Antibody variants against an RNA polymerase alpha subunit C-terminal domain-containing protein

The target is an RNA polymerase alpha subunit C-terminal domain-containing protein from Leptolyngbyales.

Target sequence: MNNPVHPLLQTTAIEALELSMQAHGFLKRSQIHTIADLLNYTQEDLRILDPSSAHEVITALHERLGIALPQAAGDLDDQMA

Starting antibody Fv, with heavy (H:) and light (L:) chains each numbered sequentially: VH: QVQLQESGPGLVKPSETLSLTCTVSGFSVSGYKLHWVRQAPGKGLEWLGVILISGKTKYNTPFTSRLTISVDTSKNQFSLKLSSVTAADTAVYYCARDRAGGLDHWGQGTLVTVSS VL: EIVLTQSPDFQSVTPKEKVTITCRASQSVGKILHWYQQKPDQSPKLLIKHASALESGIPSRFSGSGSGTDFTLTINSLEAEDAATYYCQQLLDGPSTFGQGTKLEIK

Backbone model:
């Protein structure tokens, strides 16, 4: 299992997603400051943390960066090392 | 399997530097936030600091002048150095992986005793 | 610094009883509050993250609730193996902190 992280994503700030103030604040309060931080979350995690912002974040990550978060923790098992 | 293991000297003299290494397997240190937490004998958990995926560090306030956390991606390890130790630094030291905000995997812990 | 205050510090309980442990934060942490179990001479084990999300492999008798400043860990029907110390943790931007711990013993 390794979740390979492109070196640029390690430092790319969540501001690259150009989120609403509400969704941006949600990520900051959750200590999600970079795209790499966000990639450790599932869609389910985001919905639990902030149901009103989760869809916007998931959509922005897909549309702007082409990245789809796993639906739930079980989907992470497909990323074997 | 995800595993973390602390290693380093179990006995450190006062005023010296405590140095520990966490060796991980089953994941890359470059993909996760990585924490150090300690526990003095008979006491509760005390958060020491974190190294973020970006490489930036954040330290608990009492330790900002004495603590260094670093990562070595080529060895898949991260480390802790705590300078100028006293008996108050005697504790079990844990490394832990942060996934989605929770510390989901911990090392077994290593006791470090600070004594003359 | 966000202070987490757990209650009670210690509780002696009979098997099969419902146990409730509270954690109060000195300022809002939203849902960024996690619960850990630590048995003697063992590492902490994550039980619940994000106030209410049960970790894989954790028995369903454990549940968590709360948001903001007031949080509760519930063990619905206590088992002997649940004798342990429980900690809450917040992990907002700034120093993370743990509660002081709640020790559960079996009568």
């Amino acid at each position: 299992m390794n979740n390979p992280v492109h070196p640029l994503l390690q430092t790319t700030a969540i501001e690259a997603l150009e989120l609403s103030m509400q969704a941006h604040g949600f990520l900051k309060r959750s200590q999600i400051h970079t795209i790499a931080d966000l990639l450790n979350y599932t869609q389910e995690d985001l919905r639990i943390l902030d149901p009103s912002s989760a869809h916007e974040v998931i959509t922005a990550l897909h549309e702007r960066l082409g990245i789809a978060l796993p639906q739930a923790a079980g989907d992470l098992d497909d990323q074997m090392a | 399997q995800v595993q973390l293991q602390e290693s380093g000297p179990g006995l450190v003299k006062p005023s010296e530097t405590l140095s520990l290494t966490c060796t991980v397997s089953g994941f890359s240190v470059s993909g996760y936030k990585l924490h150090w937490v300690r526990q003095a004998p008979g006491k509760g958990l005390e958060w020491l600091g974190v190294i973020l995926i970006s490489g930036k560090t954040k330290y608990n306030t009492p330790f900002t002048s004495r603590l260094t956390i670093s990562v070595d991606t080529s060895k898949n390890q991260f480390s802790l150095k705590l300078s100028s130790v006293t008996a108050a630094d005697t504790a079990v030291y844990y490394c832990a992986r942060d996934r989605a905000g929770g510390l989901d995997h911990w090392g077994q812990g290593t006791l470090v005793t600070v004594s003359s | 610094e966000i202070v987490l205050t757990q209650s009670p510090d210690f509780q002696s309980v009979t098997p099969k009883e419902k146990v409730t442990i509270t954690c109060r934060a000195s300022q809002s942490v939203g849902k960024i509050l996690h619960w850990y179990q630590q048995k003697p001479d063992q590492s902490p084990k994550l039980l619940i993250k994000h106030a209410s999300a049960l970790e894989s492999g954790i028995p369903s008798r454990f549940s968590g609730s709360g948001s903001g400043t007031d949080f509760t860990l519930t063990i619905n029907s206590l088992e002997a193996e649940d004798a342990a110390t429980y900690y809450c943790q917040q992990l907002l931007d700034g120093p993370s902190t743990f509660g002081q711990g709640t020790k559960l013993e079996i009568k």

All structures and binding outcomes here are computer predictions, not measurements.

What does L:Lys31Leu, in CDR-L1, do to the starting design? Predicted binding is far weaker. The lysine lies against target Ile48 and hydrogen-bonds to its backbone, whereas the variant has no reliable modelled pose. Leucine is hydrophobic and lacks a side-chain donor, so the lost hydrogen bond is a likely cause. The start remains the running best.

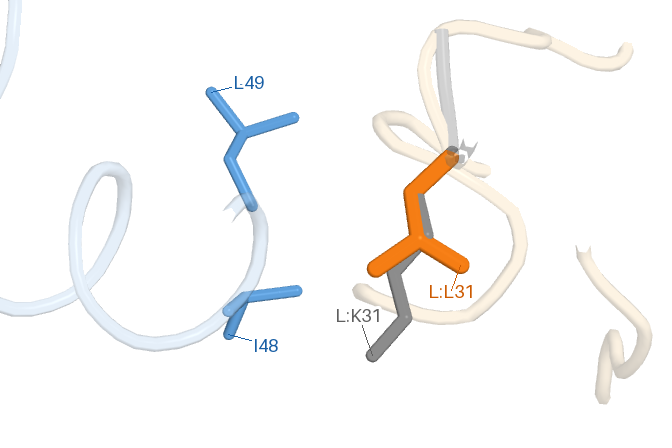
L:Lys31Leu, with the old side chain in gray, the new one in orange, and target Ile48 and Leu49 in blue. Throughout, dashed lines are the polar contacts of just the one model drawn; the text counts only contacts that most of the models share.

How does H:Ser30Thr, in CDR-H1, compare? Predicted affinity is essentially unchanged, and serine stays. Both residues hydrogen-bond to target Gln10 through their backbone, which probably explains why threonine's extra methyl group matters so little.

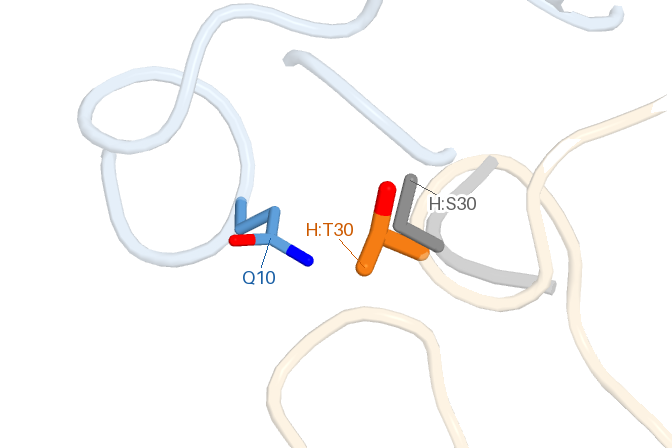
H:Ser30Thr beside target Gln10.

What follows from H:Ile53Ser in CDR-H2? The variant performs about equally in silico, so isoleucine is retained. Its packing against target Gln10 and Ala36 gives way to serine hydrogen bonds with target Thr34 and Asp37. The binder also shifts: H:Arg99 meets target Asn40, L:Lys31 meets target Leu49, and L:Asp93 forms a backbone-to-backbone hydrogen bond with target Arg29. These gains may offset the lost packing.

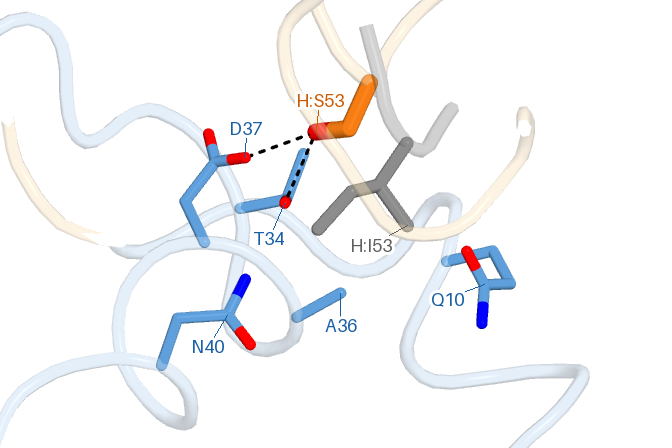
H:Ile53Ser with target Gln10, Thr34, Ala36, Asp37 and Asn40.

How does the calculation treat H:Gly101Phe in CDR-H3? It strongly disfavors the change. Glycine only grazes target Tyr41, and with phenylalanine no dependable binding arrangement emerges. The loop may have no room for a ring here, or may need a backbone shape that glycine adopts more easily than other residues.

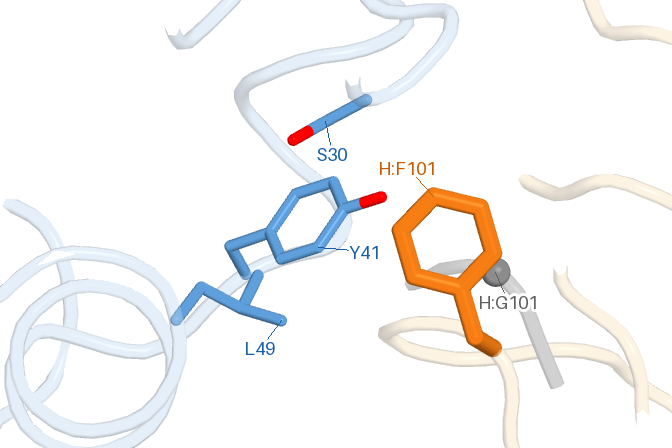
H:Gly101Phe with target Ser30, Tyr41 and Leu49.

What is the effect of L:Leu92Ile in CDR-L3? Predicted affinity increases, and this variant becomes the running best. Leucine rests against target Arg29 and makes a backbone hydrogen bond to target Gln31, while isoleucine only brushes both. The change moves the side-chain branch closer to the backbone, but the contacts do not explain the gain.

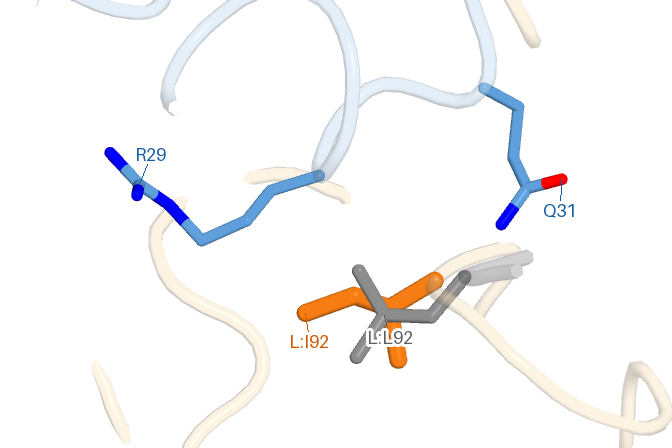
L:Leu92Ile beside target Arg29 and Gln31.

How does H:Gly101Thr fare on this new background? It is expected to be a much weaker binder. In place of glycine's light touch on target Tyr41, there is no trustworthy pose. Since both a modest polar residue and a large aromatic one do badly, the position seems to need glycine's tiny size or backbone freedom.

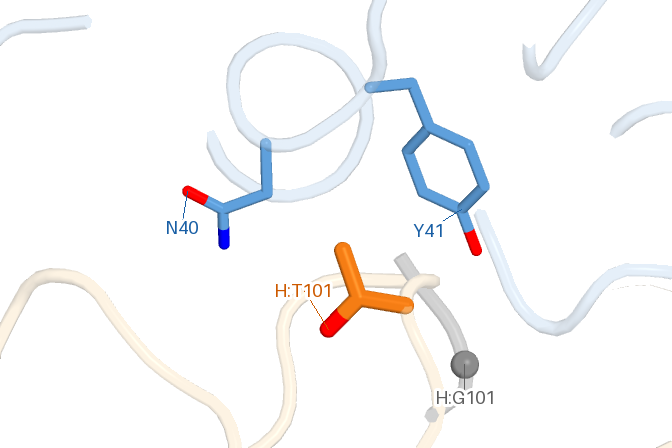
H:Gly101Thr with target Asn40 and Tyr41.

What about the neighboring change, H:Ala100Ser? Predicted binding holds roughly level, and alanine is kept. Serine preserves the packing against target Tyr41 and adds a backbone hydrogen bond to it, while H:Arg99 comes to rest on target Asn40. The extra contacts bring no clear benefit, perhaps because taking a hydroxyl out of water has its own cost.

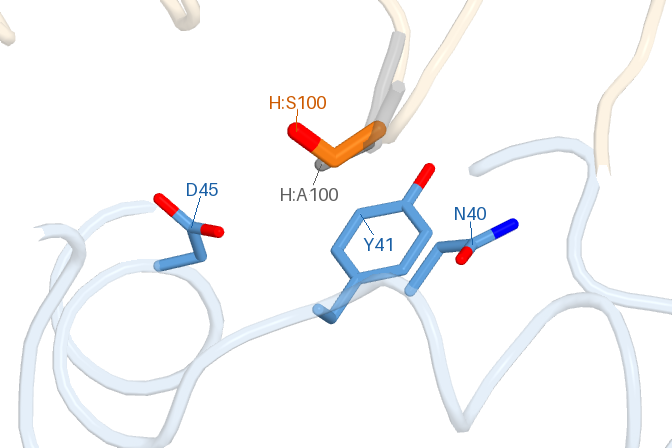
H:Ala100Ser with target Asn40, Tyr41 and Asp45.

Where does L:Ala53Ile, in CDR-L2, stand against the running best? It underperforms by a wide margin in silico. Alanine scarcely reaches target Ile48, whereas isoleucine packs against it and the binder changes position. A new hydrophobic contact can look attractive in isolation, but here the bulkier side chain may push the rest of the interface out of its preferred fit.

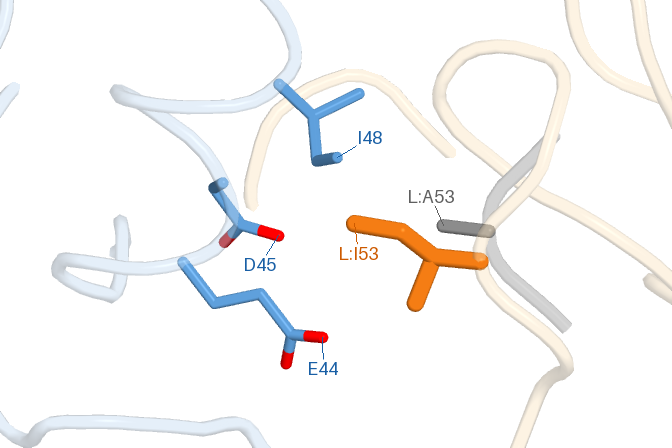
L:Ala53Ile with target Glu44, Asp45 and Ile48.

What happens with H:Ser28Pro in CDR-H1? The calculation shows no real preference, so serine remains. Its faint contacts with target Asn3 and Pro4 disappear, and proline makes no consistent contact of its own. This peripheral position appears to contribute little and to tolerate a more rigid backbone.

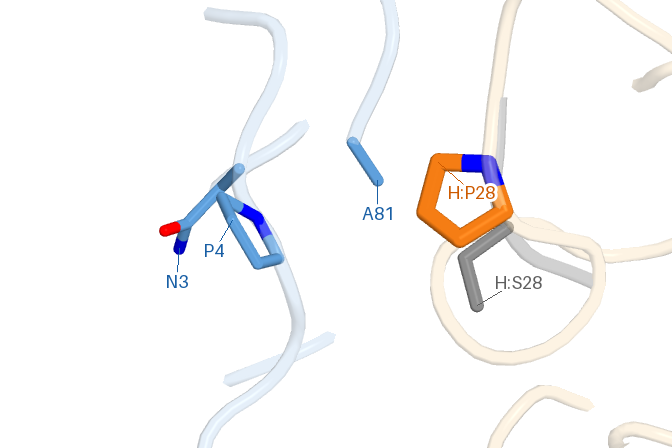
H:Ser28Pro with target Asn3, Pro4 and Ala81.

How does H:Lys33His, in the same loop, turn out? Predicted affinity decreases sharply. Lysine donates a hydrogen bond to the backbone of target Gln31 and lies against target Asp37, while the histidine variant cannot be placed with confidence. Shorter and mostly uncharged, histidine probably cannot reproduce that reach or complement the nearby acidic side chain.

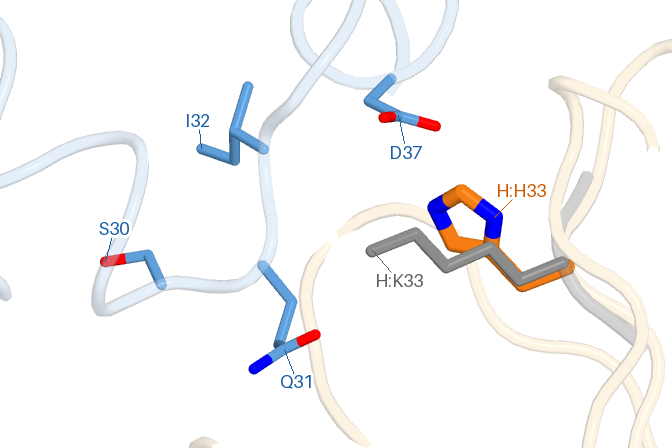
H:Lys33His with target Ser30, Gln31, Ile32 and Asp37.

What does L:Ser52Ala do in CDR-L2? Predicted binding is weaker. Serine makes only glancing contact with target Ile48, and alanine has no lasting contact at all. So small a difference hardly explains the result, though the hydroxyl might help support the loop's shape.

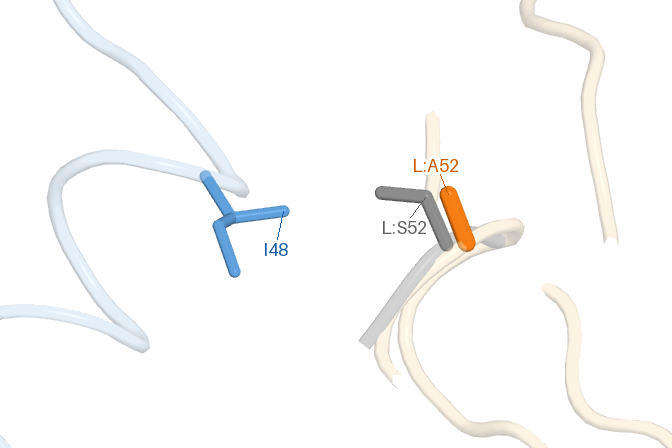
L:Ser52Ala beside target Ile48.

How is H:Lys33Ser expected to bind? More weakly than the running best, according to the calculation. Lysine's contacts with target Gln31 and Asp37 are replaced by a hydrogen bond to target Asn40, and the pose moves. H:Ser30 and H:Gly31 lose their backbone hydrogen bonds to target Gln10 and Asn40, respectively, while H:Tyr32 leaves target Asn40 for target Ala73, Leu76 and Asp77. Together with the histidine result, this suggests that the long, charged lysine holds CDR-H1 in register.

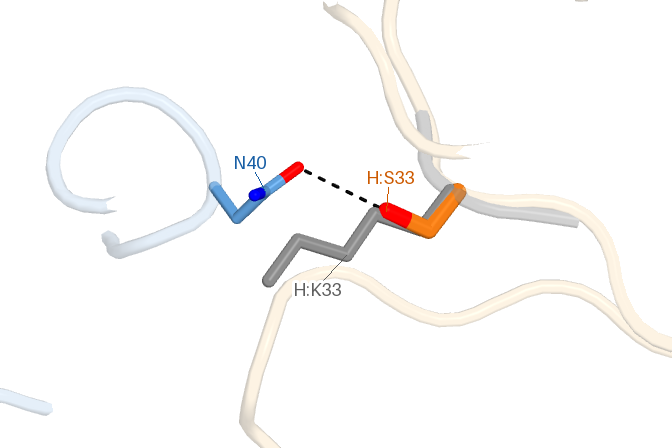
H:Lys33Ser beside target Asn40.

What comes of H:Ile53Val? The variant underperforms in silico. Valine still packs against target Gln10 and Ala36, and L:Lys31 gains contact with target Leu49, so no lost partner accounts for the drop. One possibility is that valine fills the space less well than isoleucine while lacking the hydrogen bonds that let serine compensate.

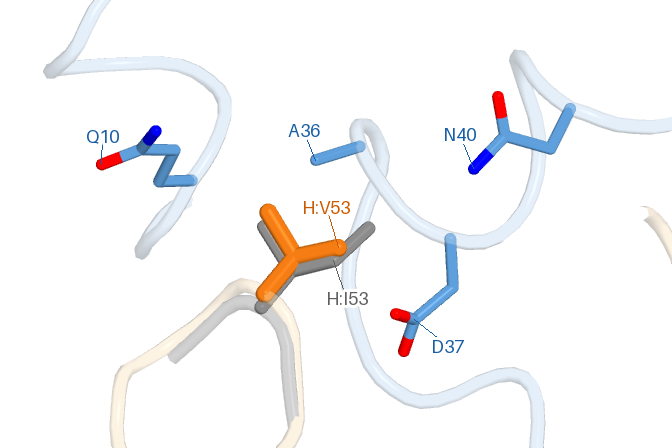
H:Ile53Val with target Gln10, Ala36, Asp37 and Asn40.

How does the design respond to H:Tyr32Thr in CDR-H1? Its predicted binding becomes much weaker. Tyrosine sits against target Asn40, and with threonine the complex has no convincing pose. A short, branched side chain probably cannot replace the broad ring surface, which may also brace the loop.

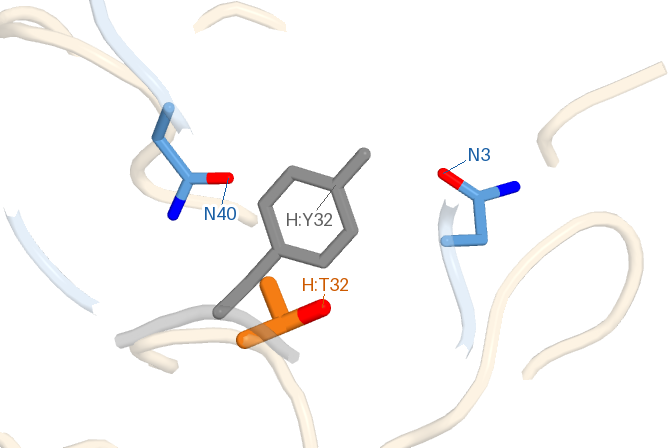
H:Tyr32Thr with target Asn3 and Asn40.

What is the outcome of H:Lys56Glu in CDR-H2? The change is favored by the calculation and joins L:Leu92Ile in the running best. Neither residue keeps up any contact with the target, so direct interactions offer no explanation. Reversing the charge could alter longer-range electrostatics or the loop's conformation, but that is conjecture.

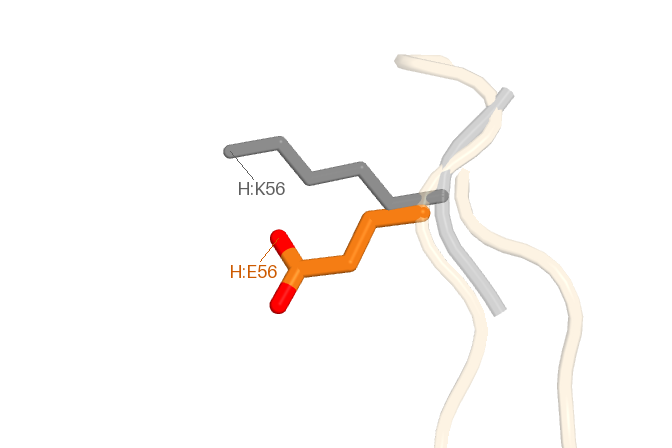
H:Lys56Glu, with no target residue near enough to be drawn.

How does the framework change L:Lys49Tyr compare? Predicted affinity decreases greatly. Lysine forms a salt bridge with target Asp45, and the tyrosine variant yields no reliable complex. A neutral ring cannot supply that charge pairing, which suggests that this residue is an important part of the binding surface despite lying outside the CDRs.

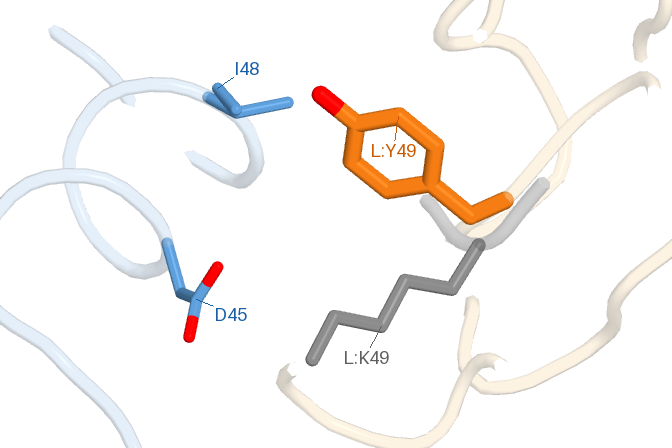
L:Lys49Tyr beside target Asp45 and Ile48.

What results from L:Asp93Tyr in CDR-L3? The variant is heavily disfavored by the calculation. In the running best, the aspartate's backbone hydrogen-bonds to the backbone of target Arg29; with tyrosine, the pose is uncertain. Tyrosine has the same backbone groups, so its bulk or the missing negative charge presumably disturbs the loop's approach.

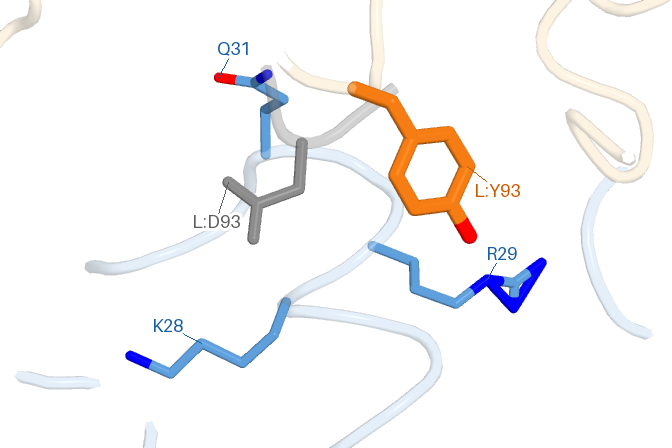
L:Asp93Tyr with target Lys28, Arg29 and Gln31.

How does L:Leu91Asn, also in CDR-L3, perform? It outperforms the running best in silico and is carried forward. Leucine merely skims target Arg29 and Gln31, whereas asparagine hydrogen-bonds to target Gln31 through both its backbone and its side chain. L:Lys31 also gains packing against target Leu49. An amide, able to donate and accept hydrogen bonds, seems better suited to this polar patch than a hydrocarbon.

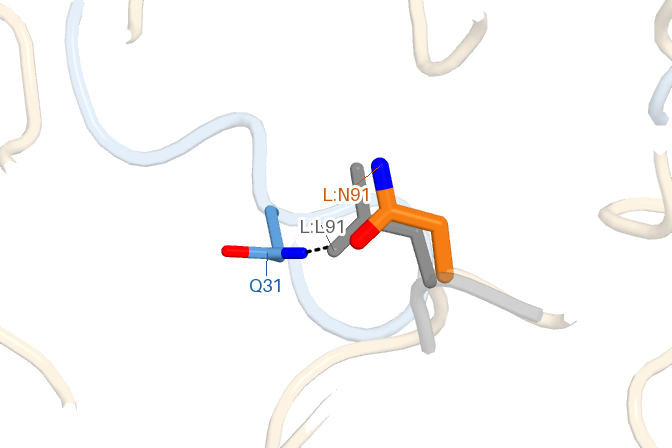
L:Leu91Asn beside target Gln31.

The best design overall carries H:Lys56Glu + L:Leu91Asn + L:Leu92Ile. It is expected to be a far stronger binder than the start, and its interface is modelled with confidence.

Its sequences are: VH: QVQLQESGPGLVKPSETLSLTCTVSGFSVSGYKLHWVRQAPGKGLEWLGVILISGETKYNTPFTSRLTISVDTSKNQFSLKLSSVTAADTAVYYCARDRAGGLDHWGQGTLVTVSS VL: EIVLTQSPDFQSVTPKEKVTITCRASQSVGKILHWYQQKPDQSPKLLIKHASALESGIPSRFSGSGSGTDFTLTINSLEAEDAATYYCQQNIDGPSTFGQGTKLEIK

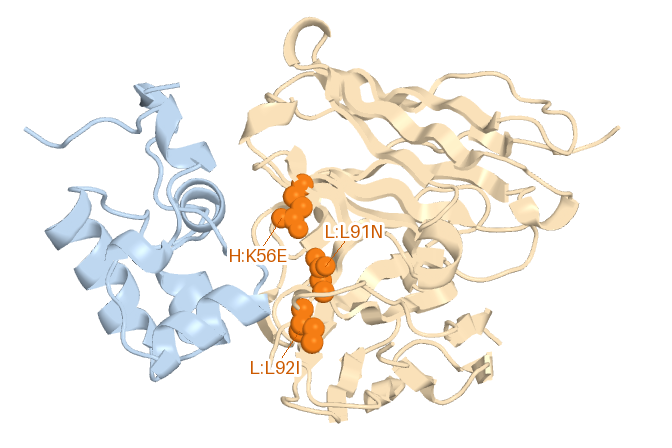
The whole final complex, with the target in pale blue, the binder in pale orange and the side chains that differ from the start as orange spheres.

Against this target, the predictions favor long, positively charged side chains at the main polar contacts: H:Lys33 at target Gln31 and Asp37, L:Lys31 at the backbone of target Ile48, and L:Lys49 at target Asp45. In the final model H:Arg99 also pairs with target Asp45, although no variant tests it. For packing, they favor the ring of H:Tyr32 on target Asn40, and H:Ile53 over valine at target Gln10 and Ala36, with serine a comparable polar alternative.

In CDR-L3, the preferred set is the hydrogen-bonding amide of L:Asn91, the branched L:Ile92 and the small, acidic L:Asp93, gathered around target Arg29 and Gln31. H:Glu56 and L:Ser52 are also preferred, for reasons the contacts leave open, while H:Ser28, H:Ser30 and H:Ala100 tolerate the changes tried.

The predictions argue against replacing the contacting lysines, shrinking H:Tyr32, or adding bulk at H:Gly101, L:Ala53 or L:Asp93. Extra contacts alone are a poor guide, since several variants gain them with no rise in predicted affinity.